# Changing a nanobody against a DUF4176 domain-containing protein, mutant by mutant

The target is a DUF4176 domain-containing protein from Bacillota.

Target sequence: MWNGLLPVGSIVMLEGGNERLMIIGNCIVKEADHSKIFDYAGCLFPTGYKDADHIYMFNREKISRVYCVGYLDDEADGWLDKMEDNLKGLRDGTIKVDL

Starting nanobody, numbered sequentially from its first residue: QVQLVESGGGLVQAGGSLRLSCAASGRTLSIFAVGWFRQAPGKEREIVGAIAPLGDETYYADSVRGRVTISRDYAQNTVYLQMNSLKPEDTAVYYCAAQGGYAGDLELDESDLDYWGQGTQVTVSS

Backbone model:
């Protein structure tokens, strides 16, 4: 199990899955139900983004394998730190979705 | 858009078996989480089970656990609900439904399902 947030561009497999996913987003709130908060959005690897039906939301606990960690620099690390803080606040109720 | 059509329902004696089919057209069904739901007369619709997209992970409600199996046939673009050891209380209209943009939780909420079939009647006689 991978405990920290992986950067965009990371390639993973989920438990019970048979296709690799590329992470394309962090800190995802489902629009229909704001109580559904996910660490990641991903798309199929290597085919990439197609449409909303091919976007998969999941939490780090579902990752069974990491094939590749995405590109990291200081800016990306700062973003991941911010997203960890946002996830914590959303899950404990101290931050609200204001969209 | 994906269109879902259930089939395989009918009248069966208690202890018997049925296999329901959820056939899809318009899009490949394996990209969706697919749930089976049922609604008995006078009751609220309830989940029977679900199967994950892009794999074979499954979830089954406690009321049917051990008696049902959900599977995919990738070539036929179809999801099956195999029901065994049927009881009169399994009598219901059975629906398949698909969730676009899988949300990582196979205990599917009806509000998260974007595409629904018309339903197929299963009647279990004593």
């Amino acid at each position: 199990m991978w405990n920290g947030l992986l950067p965009v561009g990371s390639i993973v497999m989920l438990e019970g899955g048979n296709e690799r996913l590329m992470i394309i987003g962090n800190c995802i709130v489902k629009e229909a139900d704001h109580s559904k908060i996910f660490d990641y959005a991903g798309c199929l690897f290597p085919t990439g983004y197609k449409d909303a039906d091919h976007i998969y939301m999941f939490n780090r606990e579902k990752i069974s394998r990491v094939y590749c960690v995405g590109y990291l620099d200081d800016e990306a690390d700062g973003w991941l730190d911010k997203m960890e803080d946002n996830l914590k606040g959303l899950r404990d109720g101290t931050i609200k979705v204001d969209l | 858009q994906v269109q879902l059509v259930e089939s395989g329902g009918g009248l069966v004696q208690a202890g018997g078996s049925l296999r329901l089919s959820c056939a899809a057209s318009g899009r490949t069904l394996s990209i969706f989480a697919v749930g089976w739901f049922r609604q008995a007369p006078g009751k609220e619709r309830e989940i029977v089970g679900a199967i994950a997209p892009l794999g074979d992970e499954t979830y089954y409600a406690d009321s049917v656990r051990g008696r049902v199996t959900i599977s995919r046939d990738y070539a036929q673009n179809t999801v099956y609900l195999q029901m065994n050891s049927l009881k009169p209380e399994d009598t219901a209209v059975y629906y398949c439904a698909a969730q676009g943009g899988y949300a990582g939780d196979l205990e599917l909420d009806e509000s998260d399902l974007d595409y629904w079939g018309q339903g197929t009647q299963v009647t279990v006689s004593s």

Nothing here was measured: the structures are predicted, and each effect on binding is a computed judgment of how well the modelled interface scored.

## 1. I31→L / G101→R

The first mutant changed I31 in CDR1 and G101 in CDR3 of the starting nanobody, the first parent sequence. The model offered no reliable pose for that parent, so what either residue touched is unknown.

Predicted affinity fell, and the parent sequence was kept. The mutant had no trustworthy pose either, so contacts cannot explain the result.

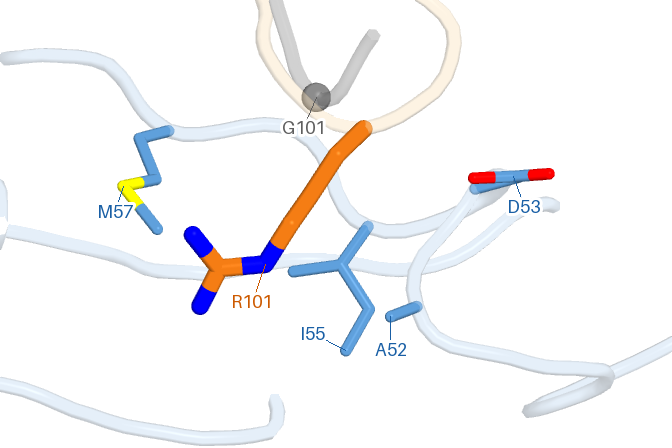
Close-up of G101→R, with the old side chain in gray, the new one in orange and target residues A52, D53, I55 and M57 in blue. In every panel, a dashed line is a polar contact in that particular model; the text follows the consensus of the predictions, so the two can differ.

## 2. R27→P / I31→L

Both changes were in CDR1, again on the starting nanobody. The contacts of R27 and I31 were still unknown.

This mutant was favored by the calculation and became the new parent sequence. It also had a usable pose. L31 rested against the target's L44 and H54, and its backbone hydrogen-bonded to Y56, while P27 made no lasting contact. Leucine's greasy side chain probably suits L44, but the pair was tested together, so neither change can claim the gain.

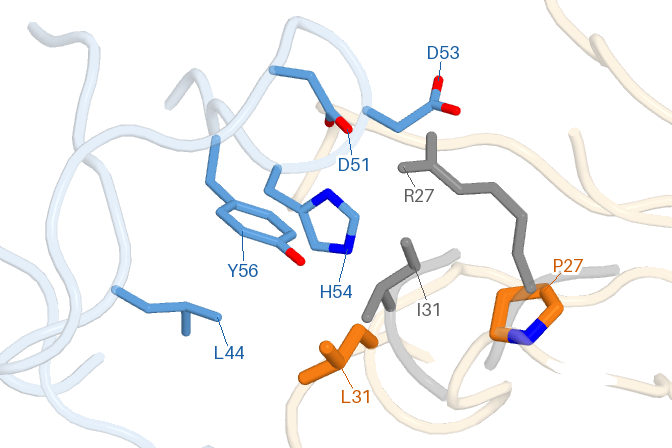
Close-up of I31→L and R27→P, with target residues L44, D51, D53, H54 and Y56.

## 3. L31→I / E57→R

L31 lay against L44 and H54, with its backbone bonded to Y56. E57, in CDR2, made only slight contact with the target's E15 and K62. The mutant returned position 31 to isoleucine and reversed the charge at 57.

Predicted affinity decreased sharply, so the parent sequence stayed. The pose was no longer reliable, which leaves no new contacts to read. One possible reason is that R57 brought a positive charge near K62, which is also positive.

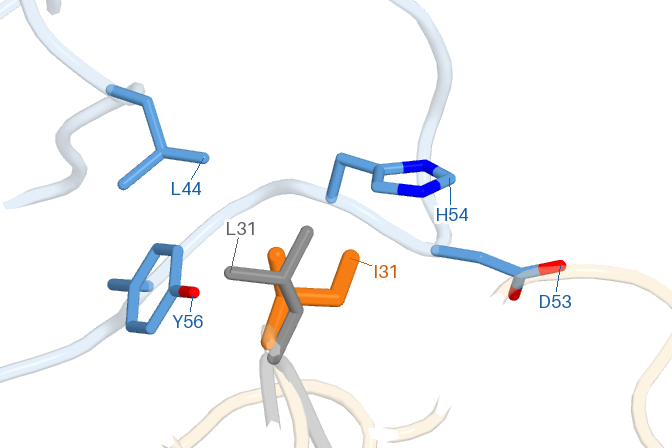
Close-up of L31→I, with target residues L44, D53, H54 and Y56.

## 4. L54→M / G101→D / Y102→F

In CDR2, L54 paired backbone to backbone with N18 and nestled against E19, L21 and Y56. In CDR3, G101 paired the same way with D53, and Y102 lay on F38.

The triple mutant was computed to be strongly unfavorable and was dropped. With no dependable pose, the three effects cannot be separated. D101 may have contributed, since it would set a negative charge beside D53.

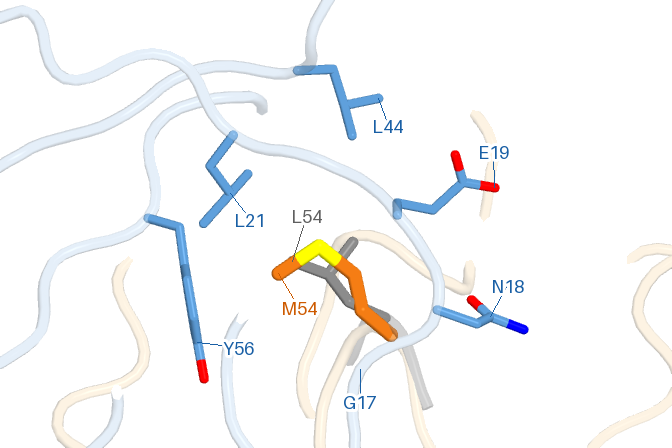
Close-up of L54→M, with target residues G17, N18, E19, L21, L44 and Y56.

## 5. P53→V / Y102→I

P53, in CDR2, sat against the target's Y56, and Y102 covered F38. Both changes put a branched aliphatic side chain in place of a ring.

The calculation heavily disfavored this mutant, and the parent sequence held. The pose was again unreliable. Perhaps isoleucine was a poorer partner for aromatic F38 than tyrosine had been.

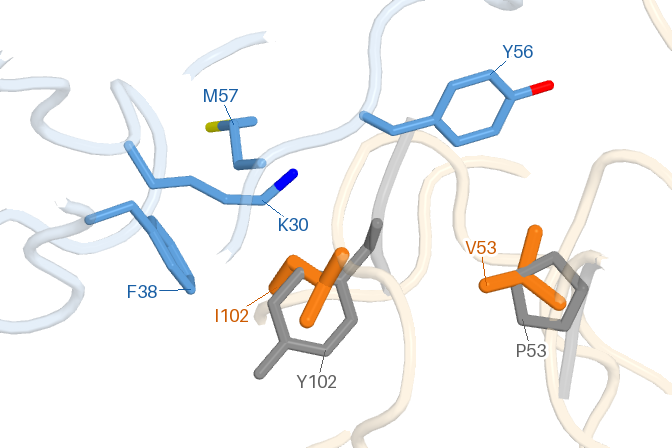
Close-up of Y102→I and P53→V, with target residues K30, F38, Y56 and M57.

## 6. G100→H / Y102→I

Y102→I came back with a different partner. G100, in CDR3, only grazed D53, while Y102 still lay on F38.

Predicted affinity dropped by a large margin, and the mutant was not carried forward. It too lacked a credible pose. Losing the aromatic ring at 102 is a plausible shared cause with the previous mutant, though Y102→I was never tried alone.

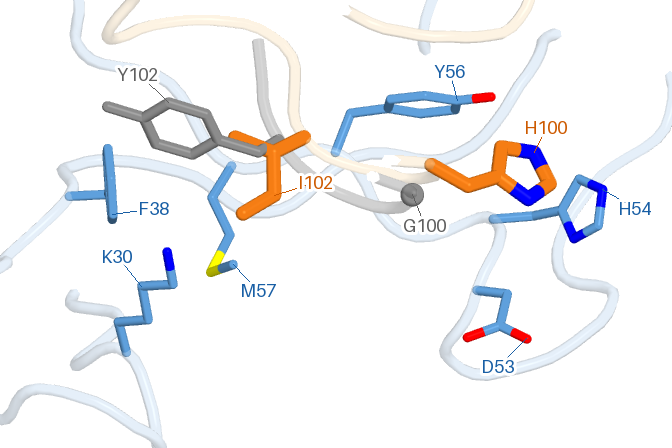
Close-up of Y102→I and G100→H, with target residues K30, F38, D53, H54, Y56 and M57.

## 7. L54→V / G55→M

These neighbors sit in CDR2. L54 paired with N18 through its backbone and touched E19, L21 and Y56. G55 made slight contact with G16, G17 and N18.

Predicted affinity rose, and this mutant became the parent sequence. V54 kept E19 and Y56 but lost L21 and the N18 pairing. M55 reached L14, probably because its long hydrophobic side chain offered a surface that glycine lacks. Nearby, D56 gained backbone pairing with E15 and contact with G16, and L31 gained contact with E19. F32 let go of D53, and Y102 of F38.

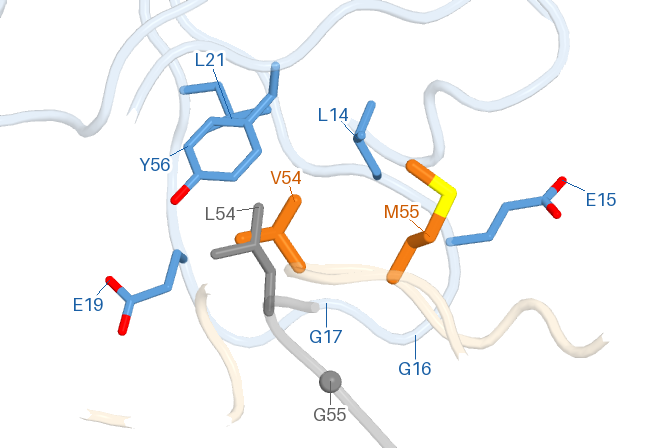
Close-up of L54→V and G55→M, with target residues L14, E15, G16, G17, E19, L21 and Y56.

## 8. Y102→R / G104→A

In the new parent sequence, Y102 paired backbone to backbone with I55 and M57 and stacked its side chain against Y56. G104, also in CDR3, lightly touched F38.

The mutant was disfavored by the calculation, so the parent sequence remained. R102 ended up near K30, and A104 made only light contact with F38 and M57. The binder's D105 also lost its salt bridge with K30. Placing two positive charges close together is a likely part of the cost.

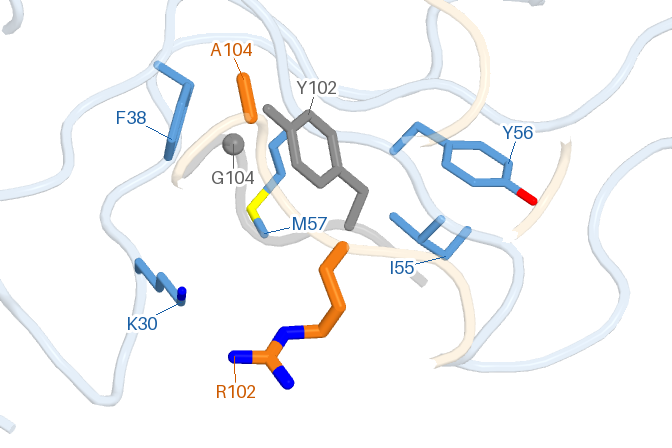
Close-up of Y102→R and G104→A, with target residues K30, F38, I55, Y56 and M57.

## 9. L31→Y / E57→Q

L31 now touched E19 and L44, with its backbone still bonded to Y56. E57 made slight contact with K62.

Predicted affinity fell steeply, and the parent sequence was retained. No reliable pose remained. Tyrosine is bulkier and more polar than leucine, so it may have fitted poorly beside L44, but the loss of charge at 57 could matter as well.

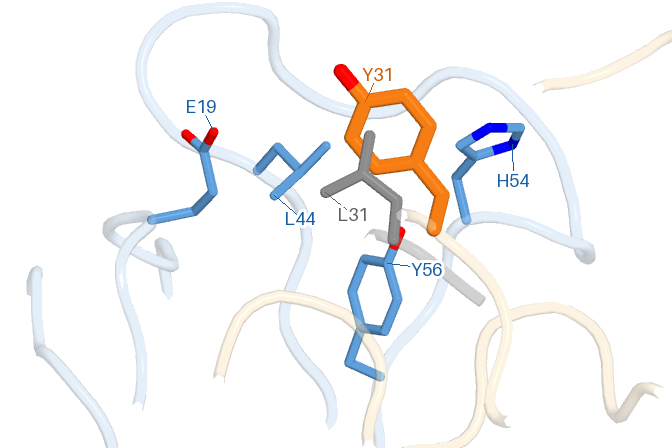
Close-up of L31→Y, with target residues E19, L44, H54 and Y56.

## 10. G100→Y / Y115→R

G100 touched D53 only lightly, and Y115, late in CDR3, had no lasting contact with the target.

This mutant was computed to be unfavorable and went no further. Y100 did find H54, and R115 touched nothing lasting, but neighboring G101 lost its backbone pairing with D53. The bulk added at 100 may have disturbed that pairing.

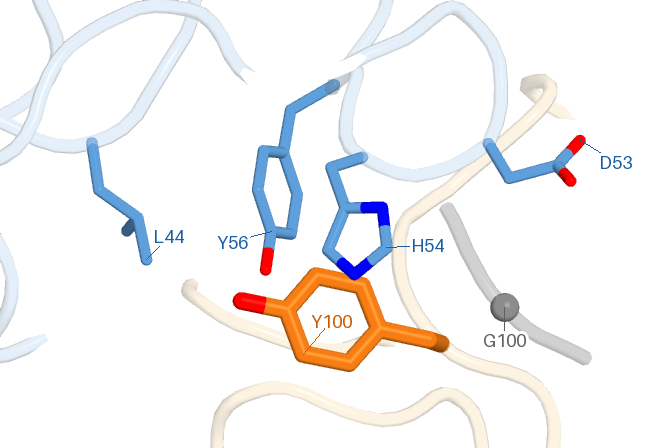
Close-up of G100→Y, with target residues L44, D53, H54 and Y56.

## 11. L31→I / A103→Y

L31 touched E19 and L44, with its backbone bonded to Y56. A103, in CDR3, lay against K30.

Predicted affinity increased, making this the new parent sequence. I31 kept every contact L31 had made. Y103 covered K30, I55 and M57, and its side chain hydrogen-bonded to the backbone of A52. That larger, aromatic, hydroxyl-bearing side chain is the likelier source of the gain. S30 also gained a hydrogen bond to E19, V54 regained L21, and Y74 in the framework met G17. D105 lost its salt bridge with K30.

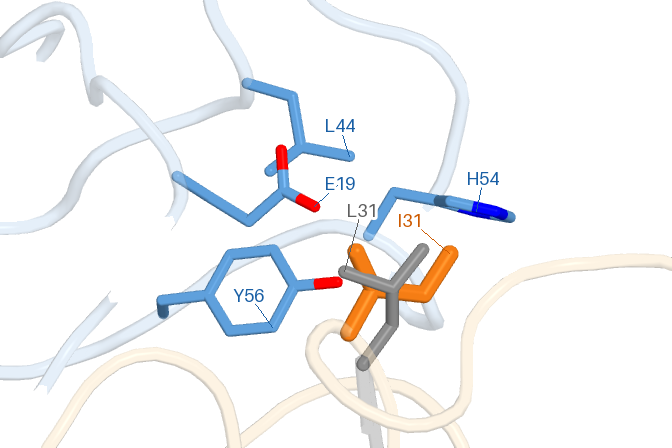
Close-up of L31→I, with target residues E19, L44, H54 and Y56.

## 12. T28→Q / P53→V / E57→Q

T28, in CDR1, brushed E19. P53 sat against Y56, and E57 now formed a salt bridge with K62.

The calculation strongly disfavored the mutant, and the parent sequence stood. Its pose could not be trusted. Neutral glutamine cannot form a salt bridge with K62, which may explain part of the drop.

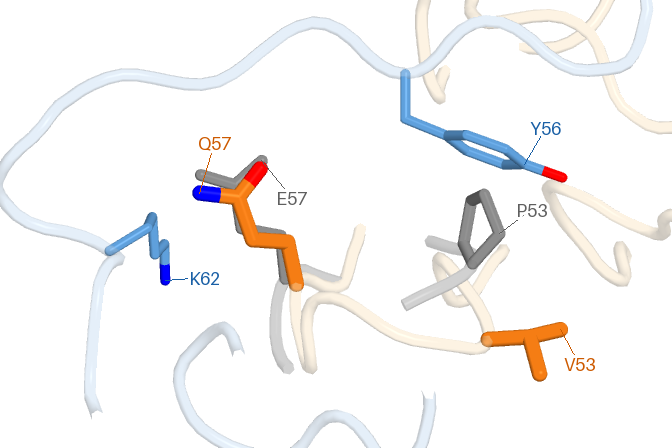
E57→Q and P53→V laid onto the parent sequence's pose, with target residues Y56 and K62.

## 13. G101→T / Y102→R

G101 paired with D53 through its backbone. Y102 did so with I55 and M57, and its ring lay on Y56.

Predicted affinity decreased greatly, so the parent sequence was unchanged. The interface was no longer reliably modelled. Arginine has no aromatic ring to set against Y56, a possible reason, though G101→T may have contributed.

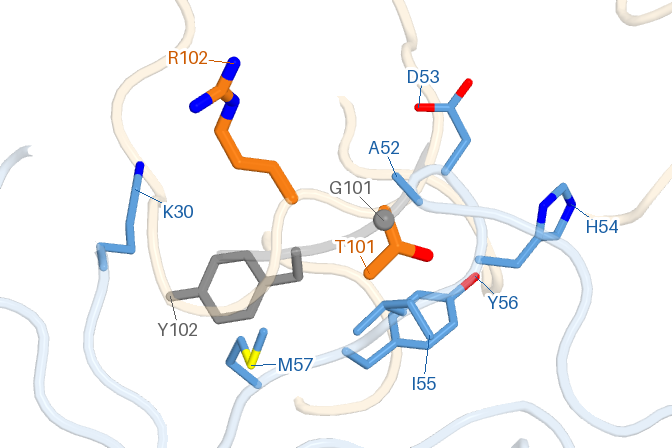
G101→T and Y102→R laid onto the parent sequence's pose, with target residues K30, A52, D53, H54, I55, Y56 and M57.

## 14. F32→Y / D56→K / Q99→R

D56, in CDR2, paired with E15 through its backbone, touched E15 and G16, and formed a salt bridge with K62. F32 in CDR1 and Q99 in CDR3 had no lasting contact.

The mutant was computed to be favorable and became the parent sequence. K56 kept the backbone pairing but lost the salt bridge, while Y32 and R99 still touched nothing lasting. S30 added a hydrogen bond to N18. Removing a negative charge from beside E15 may have helped, but the three changes were not separated.

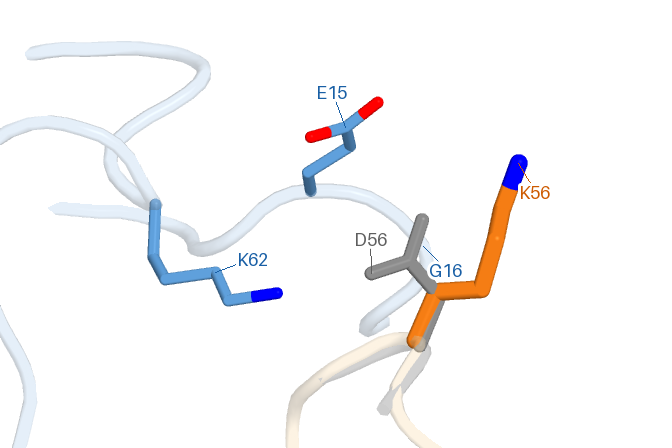
Close-up of D56→K, with target residues E15, G16 and K62.

## 15. K56→I / G104→W

K56 paired with E15 through its backbone. The backbone of G104 hydrogen-bonded to K36.

Predicted affinity fell far, and the mutant was set aside. I56 kept the E15 pairing and touched G16, W104 covered F38, and D105 gained a salt bridge with K36. Against that, Y102 lost its contact with Y56 and its pairing with M57, and S30 lost its bond to E19. Tryptophan's bulk may have displaced the better-placed Y102.

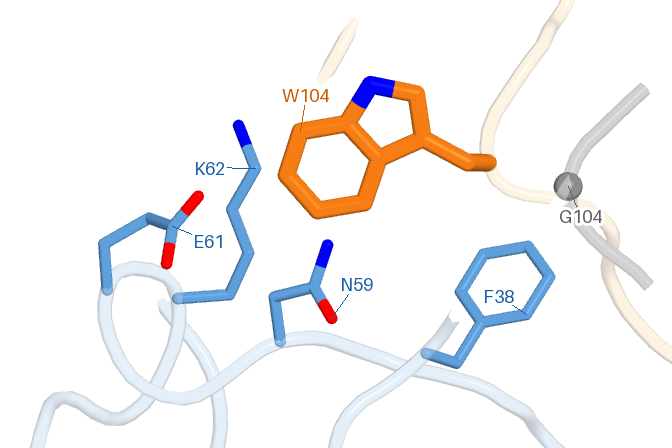
Close-up of G104→W, with target residues F38, N59, E61 and K62.

## 16. P53→F / Y103→I

P53 sat against Y56. Y103 covered K30, I55 and M57, and its side chain bonded to the backbone of A52.

This mutant was computed to be highly unfavorable, leaving the parent sequence in place. It had no dependable pose. Isoleucine cannot make tyrosine's side-chain hydrogen bond, which may account for some of the loss.

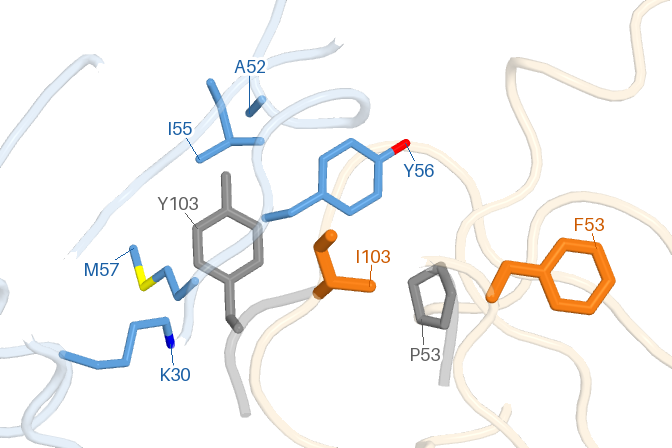
Y103→I and P53→F laid onto the parent sequence's pose, with target residues K30, A52, I55, Y56 and M57.

## The best sequence

The mutant with F32→Y / D56→K / Q99→R remained the overall best, with predicted affinity far above that of the starting nanobody.

Final nanobody: QVQLVESGGGLVQAGGSLRLSCAASGPTLSIYAVGWFRQAPGKEREIVGAIAPVMKETYYADSVRGRVTISRDYAQNTVYLQMNSLKPEDTAVYYCAARGGYYGDLELDESDLDYWGQGTQVTVSS

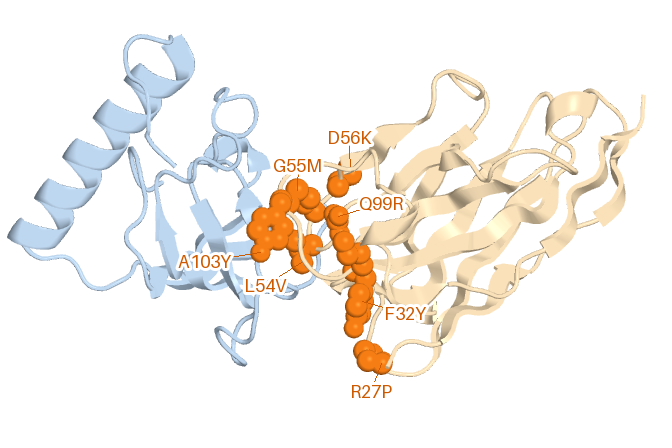
The whole final complex, with the target in pale blue, the binder in pale orange, and side chains that differ from the start as orange spheres.

## What this target wants from a binder

In CDR3, the predictions favor glycine at 101, where the backbone pairs with D53, and tyrosine at 102 and 103. Y102 meets Y56, while Y103 spans K30, I55 and M57 and bonds to A52. Every replacement tried at 101 or 102 scored worse, though always alongside another change. Added bulk at 100 or 104 also fared badly in combination.

In CDR2, they favor proline at 53 against Y56, a small hydrophobic residue at 54, and methionine at 55 to reach L14. Lysine at 56 appeared in the best mutant, but its own share is unproven. Glutamate at 57 suits K62, and no mutant that replaced it did well.

In CDR1, position 31 accepts leucine or isoleucine beside L44. Tyrosine there failed, but only together with E57→Q.

The clearest things to avoid are positive charge near K30 or K62, extra negative charge near D53, and bulk that disturbs the CDR3 backbone pairings. These remain leanings of the predictions, since most changes were tested in company.